Target, the bacterial stress response translation initiation inhibitor YciH: MASRTVYSTAHGRICPRCGWPDANCQCSSNRPANEPLPSRIVAKLRMEKKGRGGKMVTVIDGLPRNDEFLKELAHELKRSCGTGGTVIGGGIELRGDLRDRLREVLAQKGFTVKG

Starting nanobody, numbered sequentially along the chain: QVQLQESGGGLVMTGGSLRLSCAVSGRTDDALYMAWFRQAPGKEREFVSGMRLLSDRTYSADSVKDRFTISRDKTKNTVYLQMNSLKPEDTAVYYCAATTRFLNGPLSDPERYGYWGQGTQVTVSS

In silico complex, binder last:
């Protein structure tokens, strides 16, 4: 009866999409398919120019297409970097050239960062 | 730098209730997830209940989901564990834990949490 769970209890499965026990998770039953959260995330940074004025934005790619994860990360990055931004497809866009700051912030939050 | 201090443990009879408190101090805005764990003598530390602090969404282990409720008071920077219908098998040291990292694996894994309180003893007698 040794469970595949870290805590060696007969409590059921851990949801691969959000990382919490399945008993309280509604990821698969109530939503369009979301990408499972991998055990490691490599965040990929790049610069883009937006609009006719050529405003610089920093784009963070390589992220799982998981709605709750992307919303939480975008919220936290906007707070930490003091800028505006939005979720775009499977990535996050932040106003400005933030690569140096984002390497620091994302590493502190557990990401591997390339770019 | 997040500091955690549990309180509210004690001796209670089977069928009774307790509310544990976890006072959070330091850089409280940095915390992303919080959870309660427990450890009975001779056993591994196990997940009890957790919360995503940005959404207030909560999660509980199957063994306690109908009896224990995690909650928080943002104005007091305090997370609670309401424990009802207590059983002798709930006897353990209860720990509050927090992380400032985005977790990439089981959020019920104690190794994913970098900040821990000292624990508070709960004893449920027959």
């Amino acid at each position: 009866m040794a469970s595949r769970t870290v805590y060696s209890t007969a409590h059921g499965r851990i949801c691969p999409r959000c990382g919490w026990p399945d008993a309280n998770c509604q990821c698969s039953s109530n939503r369009p398919a979301n990408e499972p959260l991998p055990s490691r995330i490599v965040a990929k940074l790049r610069m883009e120019k937006k609009g006719r004025g050529g405003k610089m934005v920093t784009v963070i790619d390589g992220l799982p297409r998981n709605d709750e994860f992307l919303k939480e990360l975008a919220h936290e990055l906007k707070r930490s970097c003091g800028t505006g931004g939005t979720v775009i497809g499977g990535g996050i866009e932040l106003r400005g050239d933030l690569r140096d700051r984002l390497r620091e912030v994302l590493a502190q939050k557990g990401f591997t960062v390339k770019g | 730098q997040v500091q955690l201090q549990e309180s509210g443990g004690g001796l209670v009879m089977t069928g009774g209730s307790l509310r544990l408190s976890c006072a959070v101090s330091g850089r409280t805005d940095d915390a992303l997830y919080m959870a309660w764990f427990r450890q009975a003598p001779g056993k591994e530390r196990e997940f009890v209940s957790g919360m995503r602090l940005l959404s207030d969404r909560t999660y509980s282990a199957d063994s306690v989901k109908d009896r224990f409720t995690i909650s928080r008071d943002k104005t007091k920077n305090t997370v609670y564990l309401q424990m009802n219908s207590l059983k002798p098998e709930d006897t353990a040291v209860y720990y509050c834990a927090a992380t400032t990292r985005f977790l990439n694996g089981p959020l019920s894994d104690p190794e994913r949490y970098g900040y821990w309180g000292q624990g508070t003893q709960v004893t449920v007698s027959s």

All structures and effects here are computed, and none rests on binding measurements.

## Trial 1: CDR3

Phe102Tyr with Pro110Glu greatly weakens predicted binding. In the baseline, the starting design, Phe102 nestles among target Phe69, Glu72, Leu73, Glu76, Lys109 and Phe111, while Pro110 has no stable contact. The variant cannot be placed reliably. Tyrosine's hydroxyl may suit this largely nonpolar pocket poorly, though the mutations are not tested separately.

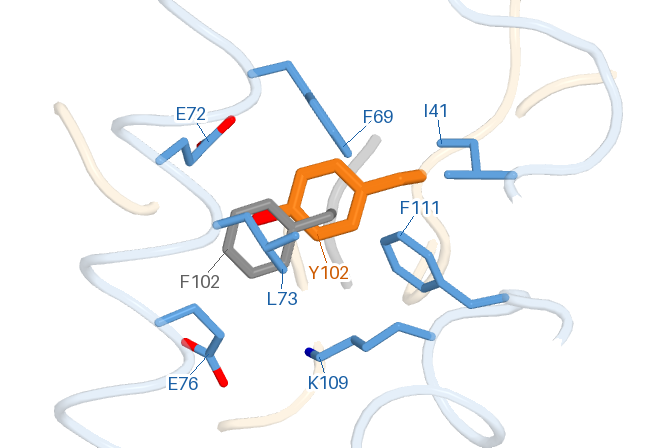
Phe102Tyr near target Phe69, Leu73 and Phe111, with the old side chain gray, the new orange and target residues blue. Throughout, dashed lines are the polar contacts of just the one model drawn; the text counts only contacts that most of the models share.

## Trial 2: CDR1 and CDR2

In complex with the target, the Leu32Val, Leu54Ile and Arg57Gln variant is predicted to bind less favorably than the baseline. The two leucines originally rest on target Glu76 and Glu72, respectively, and Arg57 forms a salt bridge with target Glu68. Neutral glutamine cannot supply that charge pairing, a possible cost, but the variant's position is too uncertain to tell.

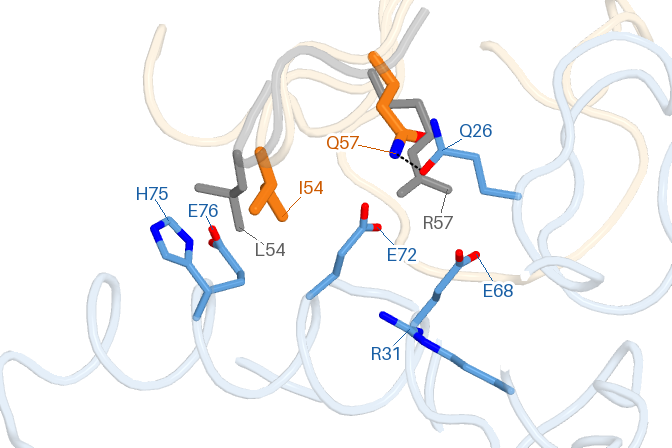
Leu54Ile and Arg57Gln with target Glu68, Glu72 and His75.

## Trial 3: CDR1 and CDR3

With Leu32His, Thr100Arg and Pro106Asp in place, the binder is predicted to fall far short of the baseline. Leu32 lies against target Glu76, Thr100 grazes target Lys109, and Pro106 brushes target Ile14 and Gly19. No dependable pose emerges. Arginine near Lys109 could be repelled, and losing proline could loosen CDR3.

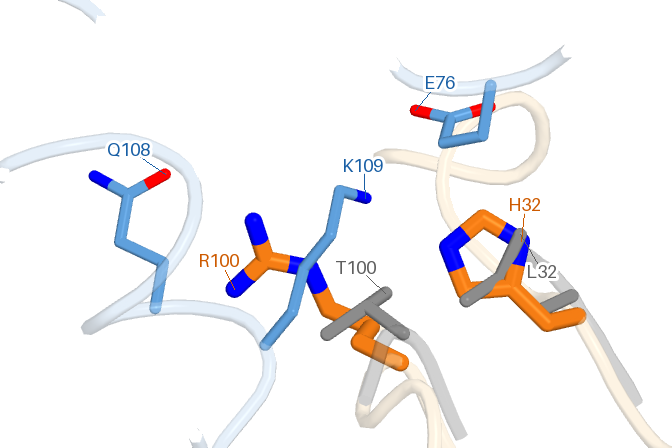
Leu32His and Thr100Arg with target Glu76, Gln108 and Lys109.

## Trial 4: CDR1 and CDR3

For the Leu32Ile and Pro110Glu mutant, predicted binding is diminished, and its placement is uncertain. Isoleucine keeps the hydrophobic character of the leucine touching target Glu76, and Pro110 has no lasting contact to lose. The contacts do not explain this result.

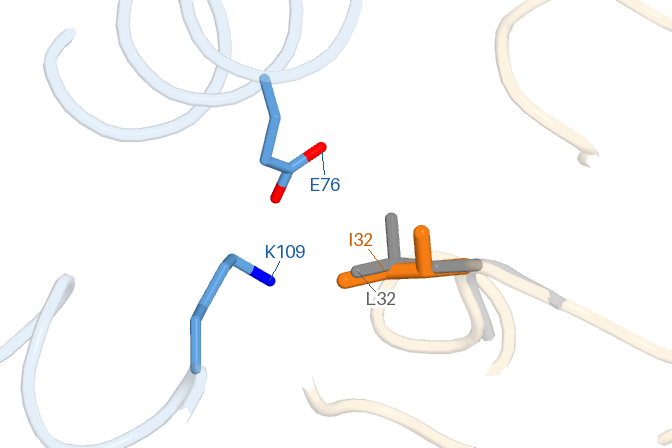
Leu32Ile with target Glu76 and Lys109.

## Trial 5: CDR2

Arg52Glu, Leu54Val and Ser55Ala together sharply weaken predicted binding. Baseline Arg52 forms salt bridges with target Glu68 and Glu72 and hydrogen-bonds to the target's Cys18 backbone. Leu54 leans on Glu72, and Ser55 skims both glutamates. The variant finds no reliable pose, plausibly because charge reversal puts an acid beside two others.

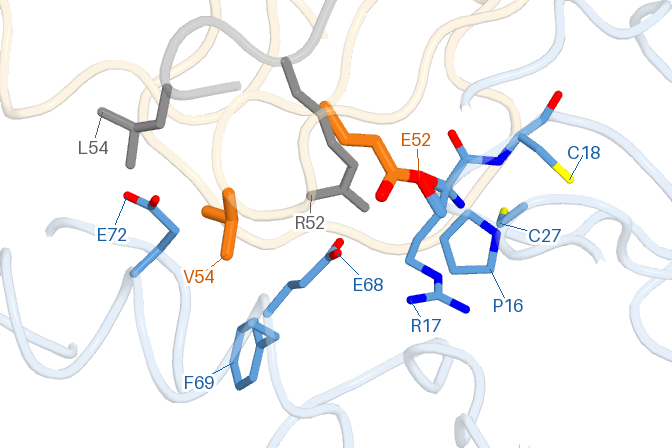
Arg52Glu and Leu54Val with target Cys18, Glu68 and Glu72.

## Trial 6: CDR1 and CDR2

The Leu32Ile and Leu54Ile variant is computed to bind more favorably than the baseline. Position 32 loses its steady contact with target Glu76, but Ile54 keeps target Glu72 and adds His75. Binder Leu103 also gains contact with target Ile41. Isoleucine branches nearer the backbone than leucine and may fit this helix face better, although each mutation has already appeared in a losing combination. Both enter the baseline.

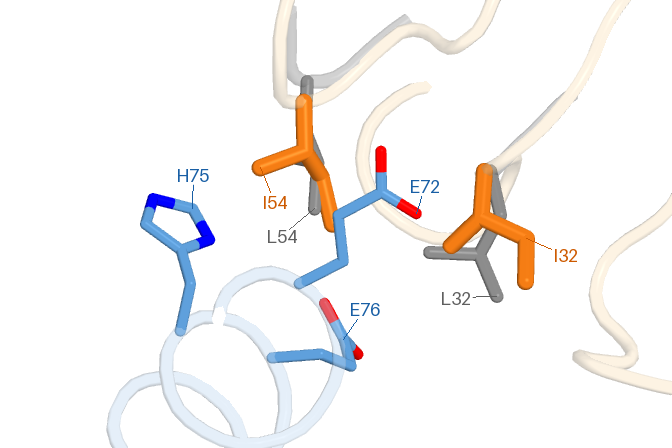
Leu54Ile and Leu32Ile with target Glu72, His75 and Glu76.

## Trial 7: CDR2 and CDR3

With Arg57Ser and Ser108Asp, the binder is predicted to underperform the baseline. Arg57 there pairs with target Glu68 and touches Gln26 and Cys27, whereas the short serine only grazes target Trp20. Ser108 sits against target His11 and Pro21 and shares a backbone hydrogen bond with Gly19, whereas aspartate makes only glancing contacts. Binder Leu107 also loses its bond to Gly19. Either disruption could explain the decline.

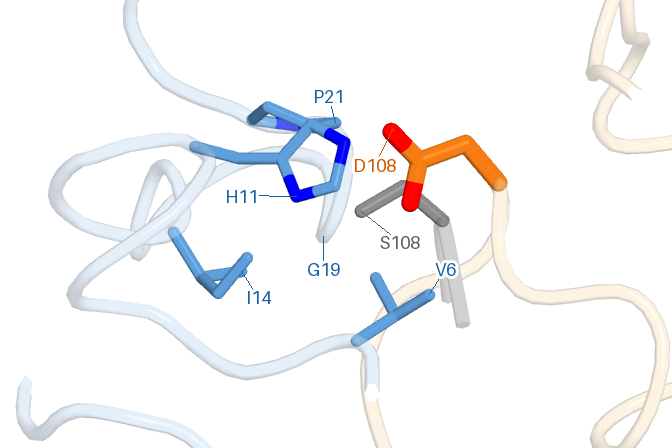
Ser108Asp with target His11, Gly19 and Pro21.

## Trial 8: CDR2 and CDR3

For the Gly50Ala, Arg52Leu and Leu107Val mutant, computed binding is greatly diminished. Baseline Gly50 brushes target Trp20, Leu107 rests on it, and Arg52 bridges target Glu68 and Glu72. The variant has no trustworthy pose. Leucine cannot form salt bridges, so this result, like trial 5, suggests that position 52 needs positive charge.

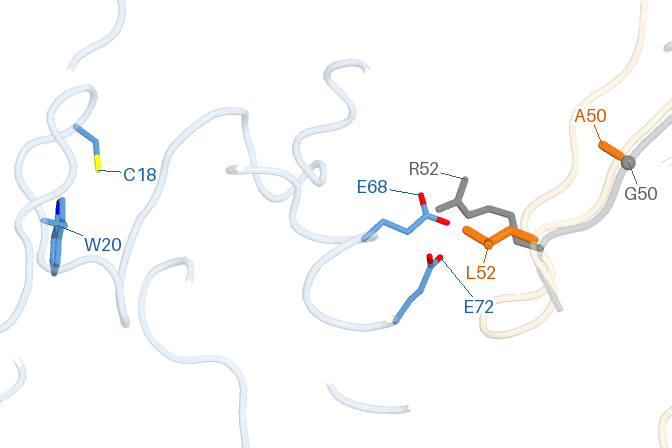
Arg52Leu and Gly50Ala with target Trp20, Glu68 and Glu72.

## Trial 9: CDR1 and CDR3

Asp29Ala with Ser108Tyr weakens predicted binding. Alanine keeps position 29 against target Arg79, though without a complementary charge. Tyr108 touches target Ser8, His11 and Ile14 but gives up serine's Pro21 contact and Gly19 backbone bond. Binder Asn104 gains a contact, while Phe47, Tyr59 and Leu103 each lose one. The bulky ring may unsettle the fit against this target loop.

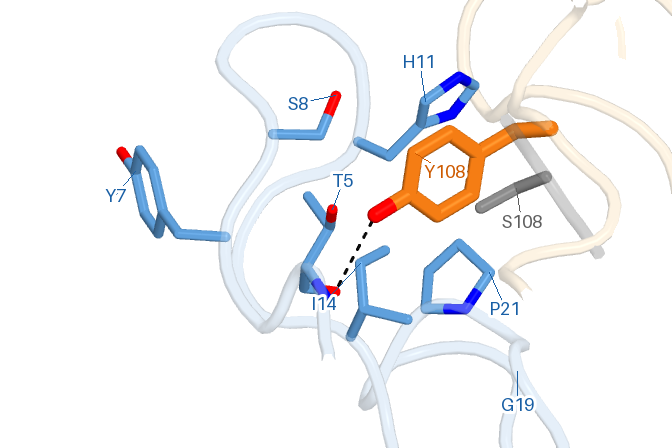
Ser108Tyr with target Ser8, His11, Ile14 and Gly19.

## Trial 10: CDR2 and CDR3

In simulations of the complex, the Ser55Thr and Arg101Lys variant is predicted to bind more favorably than the baseline. Threonine preserves serine's hydrogen bond to target Glu68 and, probably through its extra methyl, adds packing against Glu68, Lys71 and Glu72. Lys101 stays against target Lys109 and adds a hydrogen bond to the Gln108 backbone. Binder Ile32 and Ile54 now both reach target Glu76. The pair shares the credit and joins the baseline.

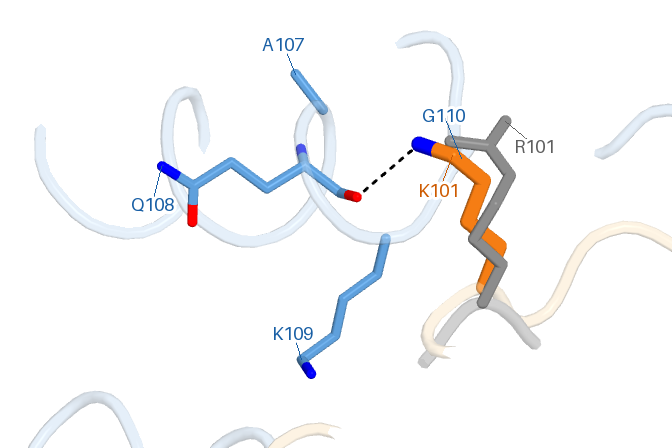
Arg101Lys with target Gln108, Lys109 and Gly110.

## Trial 11: CDR1 and CDR3

Carrying Ala31Val, Thr99Ser and Pro110Glu, the binder is predicted to perform far below the baseline. None of these positions touches the target consistently, before or after. Yet the pose shifts, and binder Phe47, Tyr59 and Leu107 lose contact with target Pro21, Cys18 and Gly19, respectively. The effect is presumably indirect, through loop shape.

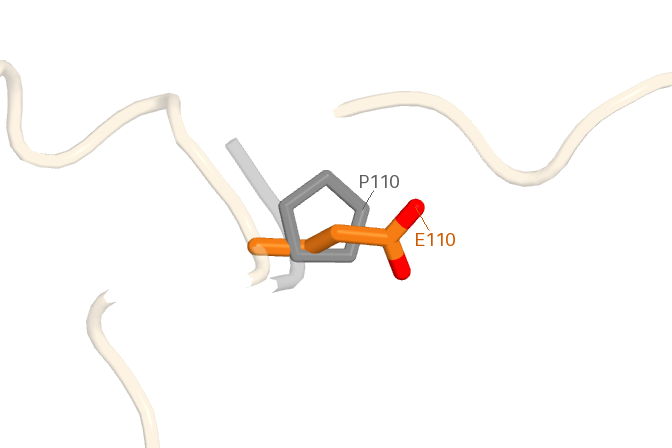
Pro110Glu, with the old binder laid onto the new pose and no target residue close enough to draw.

## Trial 12: CDR2 and CDR3

For the Asp56Gly, Thr99Ser and Pro110Glu mutant, predicted binding is enhanced. Again the mutated positions lack stable contacts and the pose shifts. Binder Lys101 gains target Gly110, Leu103 gains Arg40, and Asn104 forms a backbone hydrogen bond with Ser39. Binder Phe47 leaves target Trp20 and Pro21, and Arg52 loses its Cys18 bond.

Trial 11 shares two of these mutations, so the contrast lies in Asp56Gly, the absence of Ala31Val, or both. Glycine may let CDR2 relax, and it removes a negative charge from a loop facing glutamates. All three mutations enter the baseline.

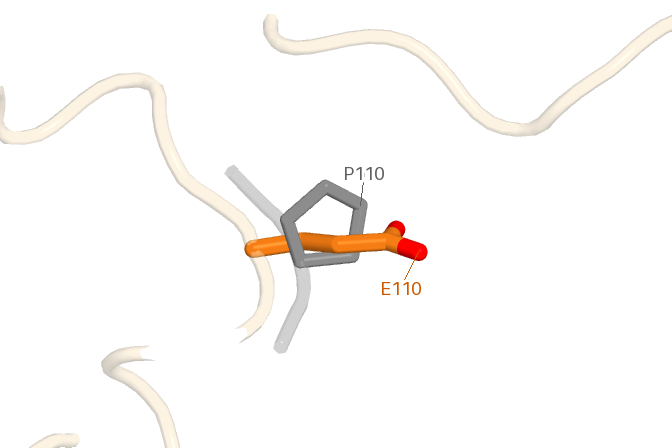
Pro110Glu, with the earlier binder superimposed on the new pose and no target residue within drawing range.

## Trial 13: CDR1 and CDR2

Asp30Gln with Arg57Trp severely weakens predicted binding. Baseline Asp30 forms a salt bridge with target Arg79, and Arg57 forms one with target Glu68. Both replacements are neutral, and tryptophan is also bulky and rigid. Losing two charge pairs may explain why no convincing pose is found.

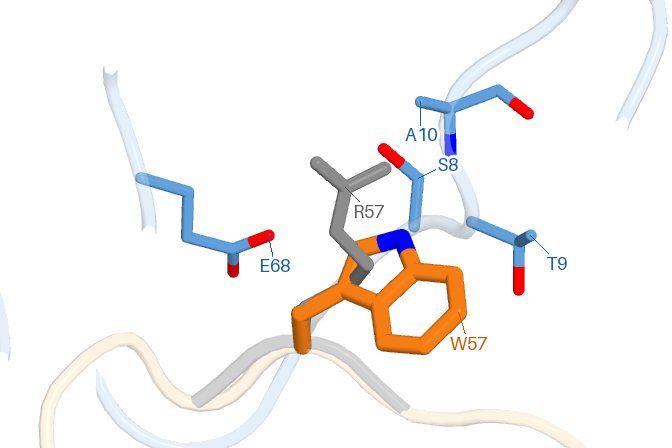
Arg57Trp, laid onto the earlier design's pose, with target Ser8, Thr9, Ala10 and Glu68.

## Trial 14: CDR1 and CDR2

The Asp29Ser, Gly56Asn and Thr58Ser variant is computed to bind less favorably than the baseline. Asp29 makes a backbone hydrogen bond to target Arg79, which serine merely grazes. Position 56 stays without steady contact, and position 58 loses a faint touch on target Tyr7. As the pose shifts, binder Arg52 gains target Trp20, but Ile32 and Ile54 leave target Glu76, suggesting a looser hold on the helix.

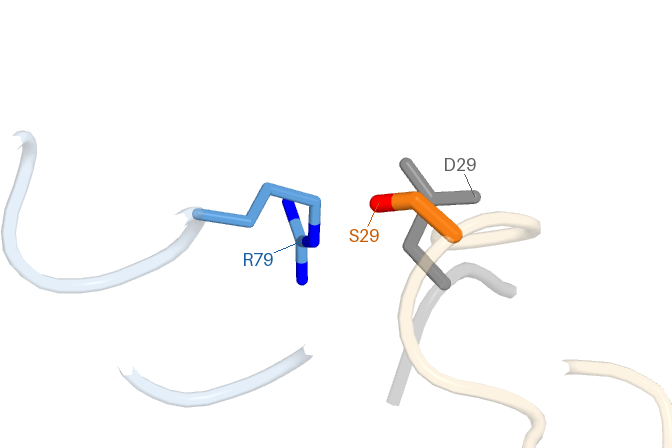
Asp29Ser with target Arg79.

## Trial 15: CDR2 and CDR3

With Ile54Leu, Gly56Asp and Lys101Arg, the binder is expected to underperform the baseline by a wide margin. All three restore starting residues, and the pose becomes unreliable. The changes remove the isoleucine spanning target Glu72, His75 and Glu76 and the lysine bonded to the target's Gln108 backbone. This supports the three baseline residues as a group, without ranking them.

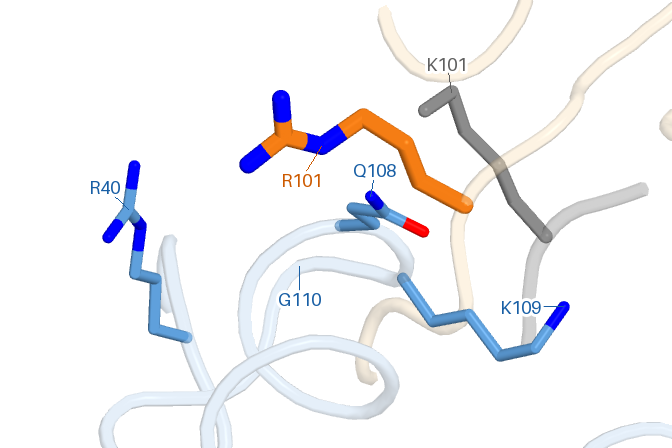
Lys101Arg with target Arg40, Gln108, Lys109 and Gly110.

## The final design

The best design overall comes from trial 12 and carries Leu32Ile, Leu54Ile, Ser55Thr, Asp56Gly, Thr99Ser, Arg101Lys and Pro110Glu. It is predicted to bind far better than the start, with moderate confidence in the interface.

Final sequence: QVQLQESGGGLVMTGGSLRLSCAVSGRTDDAIYMAWFRQAPGKEREFVSGMRLITGRTYSADSVKDRFTISRDKTKNTVYLQMNSLKPEDTAVYYCAASTKFLNGPLSDEERYGYWGQGTQVTVSS

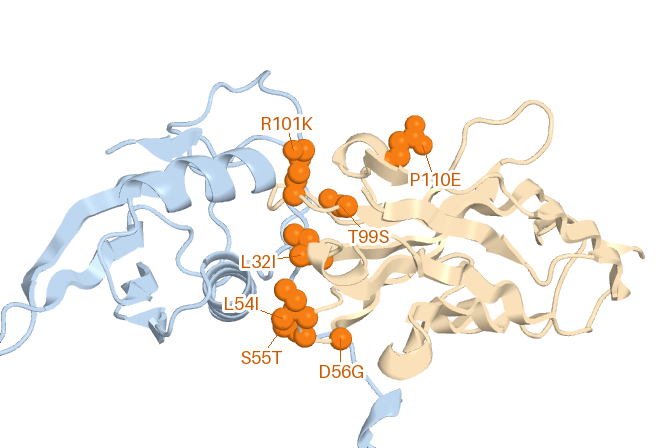
The whole final complex, with the target pale blue, the binder pale orange and side chains that differ from the start as orange spheres.

## What the target wants

The predictions favor complementary charges along the target helix from Glu68 to Arg79. Binder Arg52 pairs with Glu68 and Glu72, Arg57 with Glu68, and Asp30 with Arg79, with Asp29 alongside. Branched side chains complete this face: isoleucine at 32 and 54, and threonine at 55, which both packs and hydrogen-bonds.

In CDR3, they favor phenylalanine at 102 for the pocket around target Phe69, Leu73 and Phe111, and lysine at 101 for the target's Gln108 backbone. Binder Leu103 and Asn104 hold the target loop from Pro38 to Ile41.

Variants fare worse when they neutralize or reverse the paired charges, add a hydroxyl at 102, or replace the small Ser108 with aspartate or tyrosine. Every trial combines mutations, so these preferences remain inferences. Positions without direct contacts also deserve care, since changing them can move the whole predicted pose.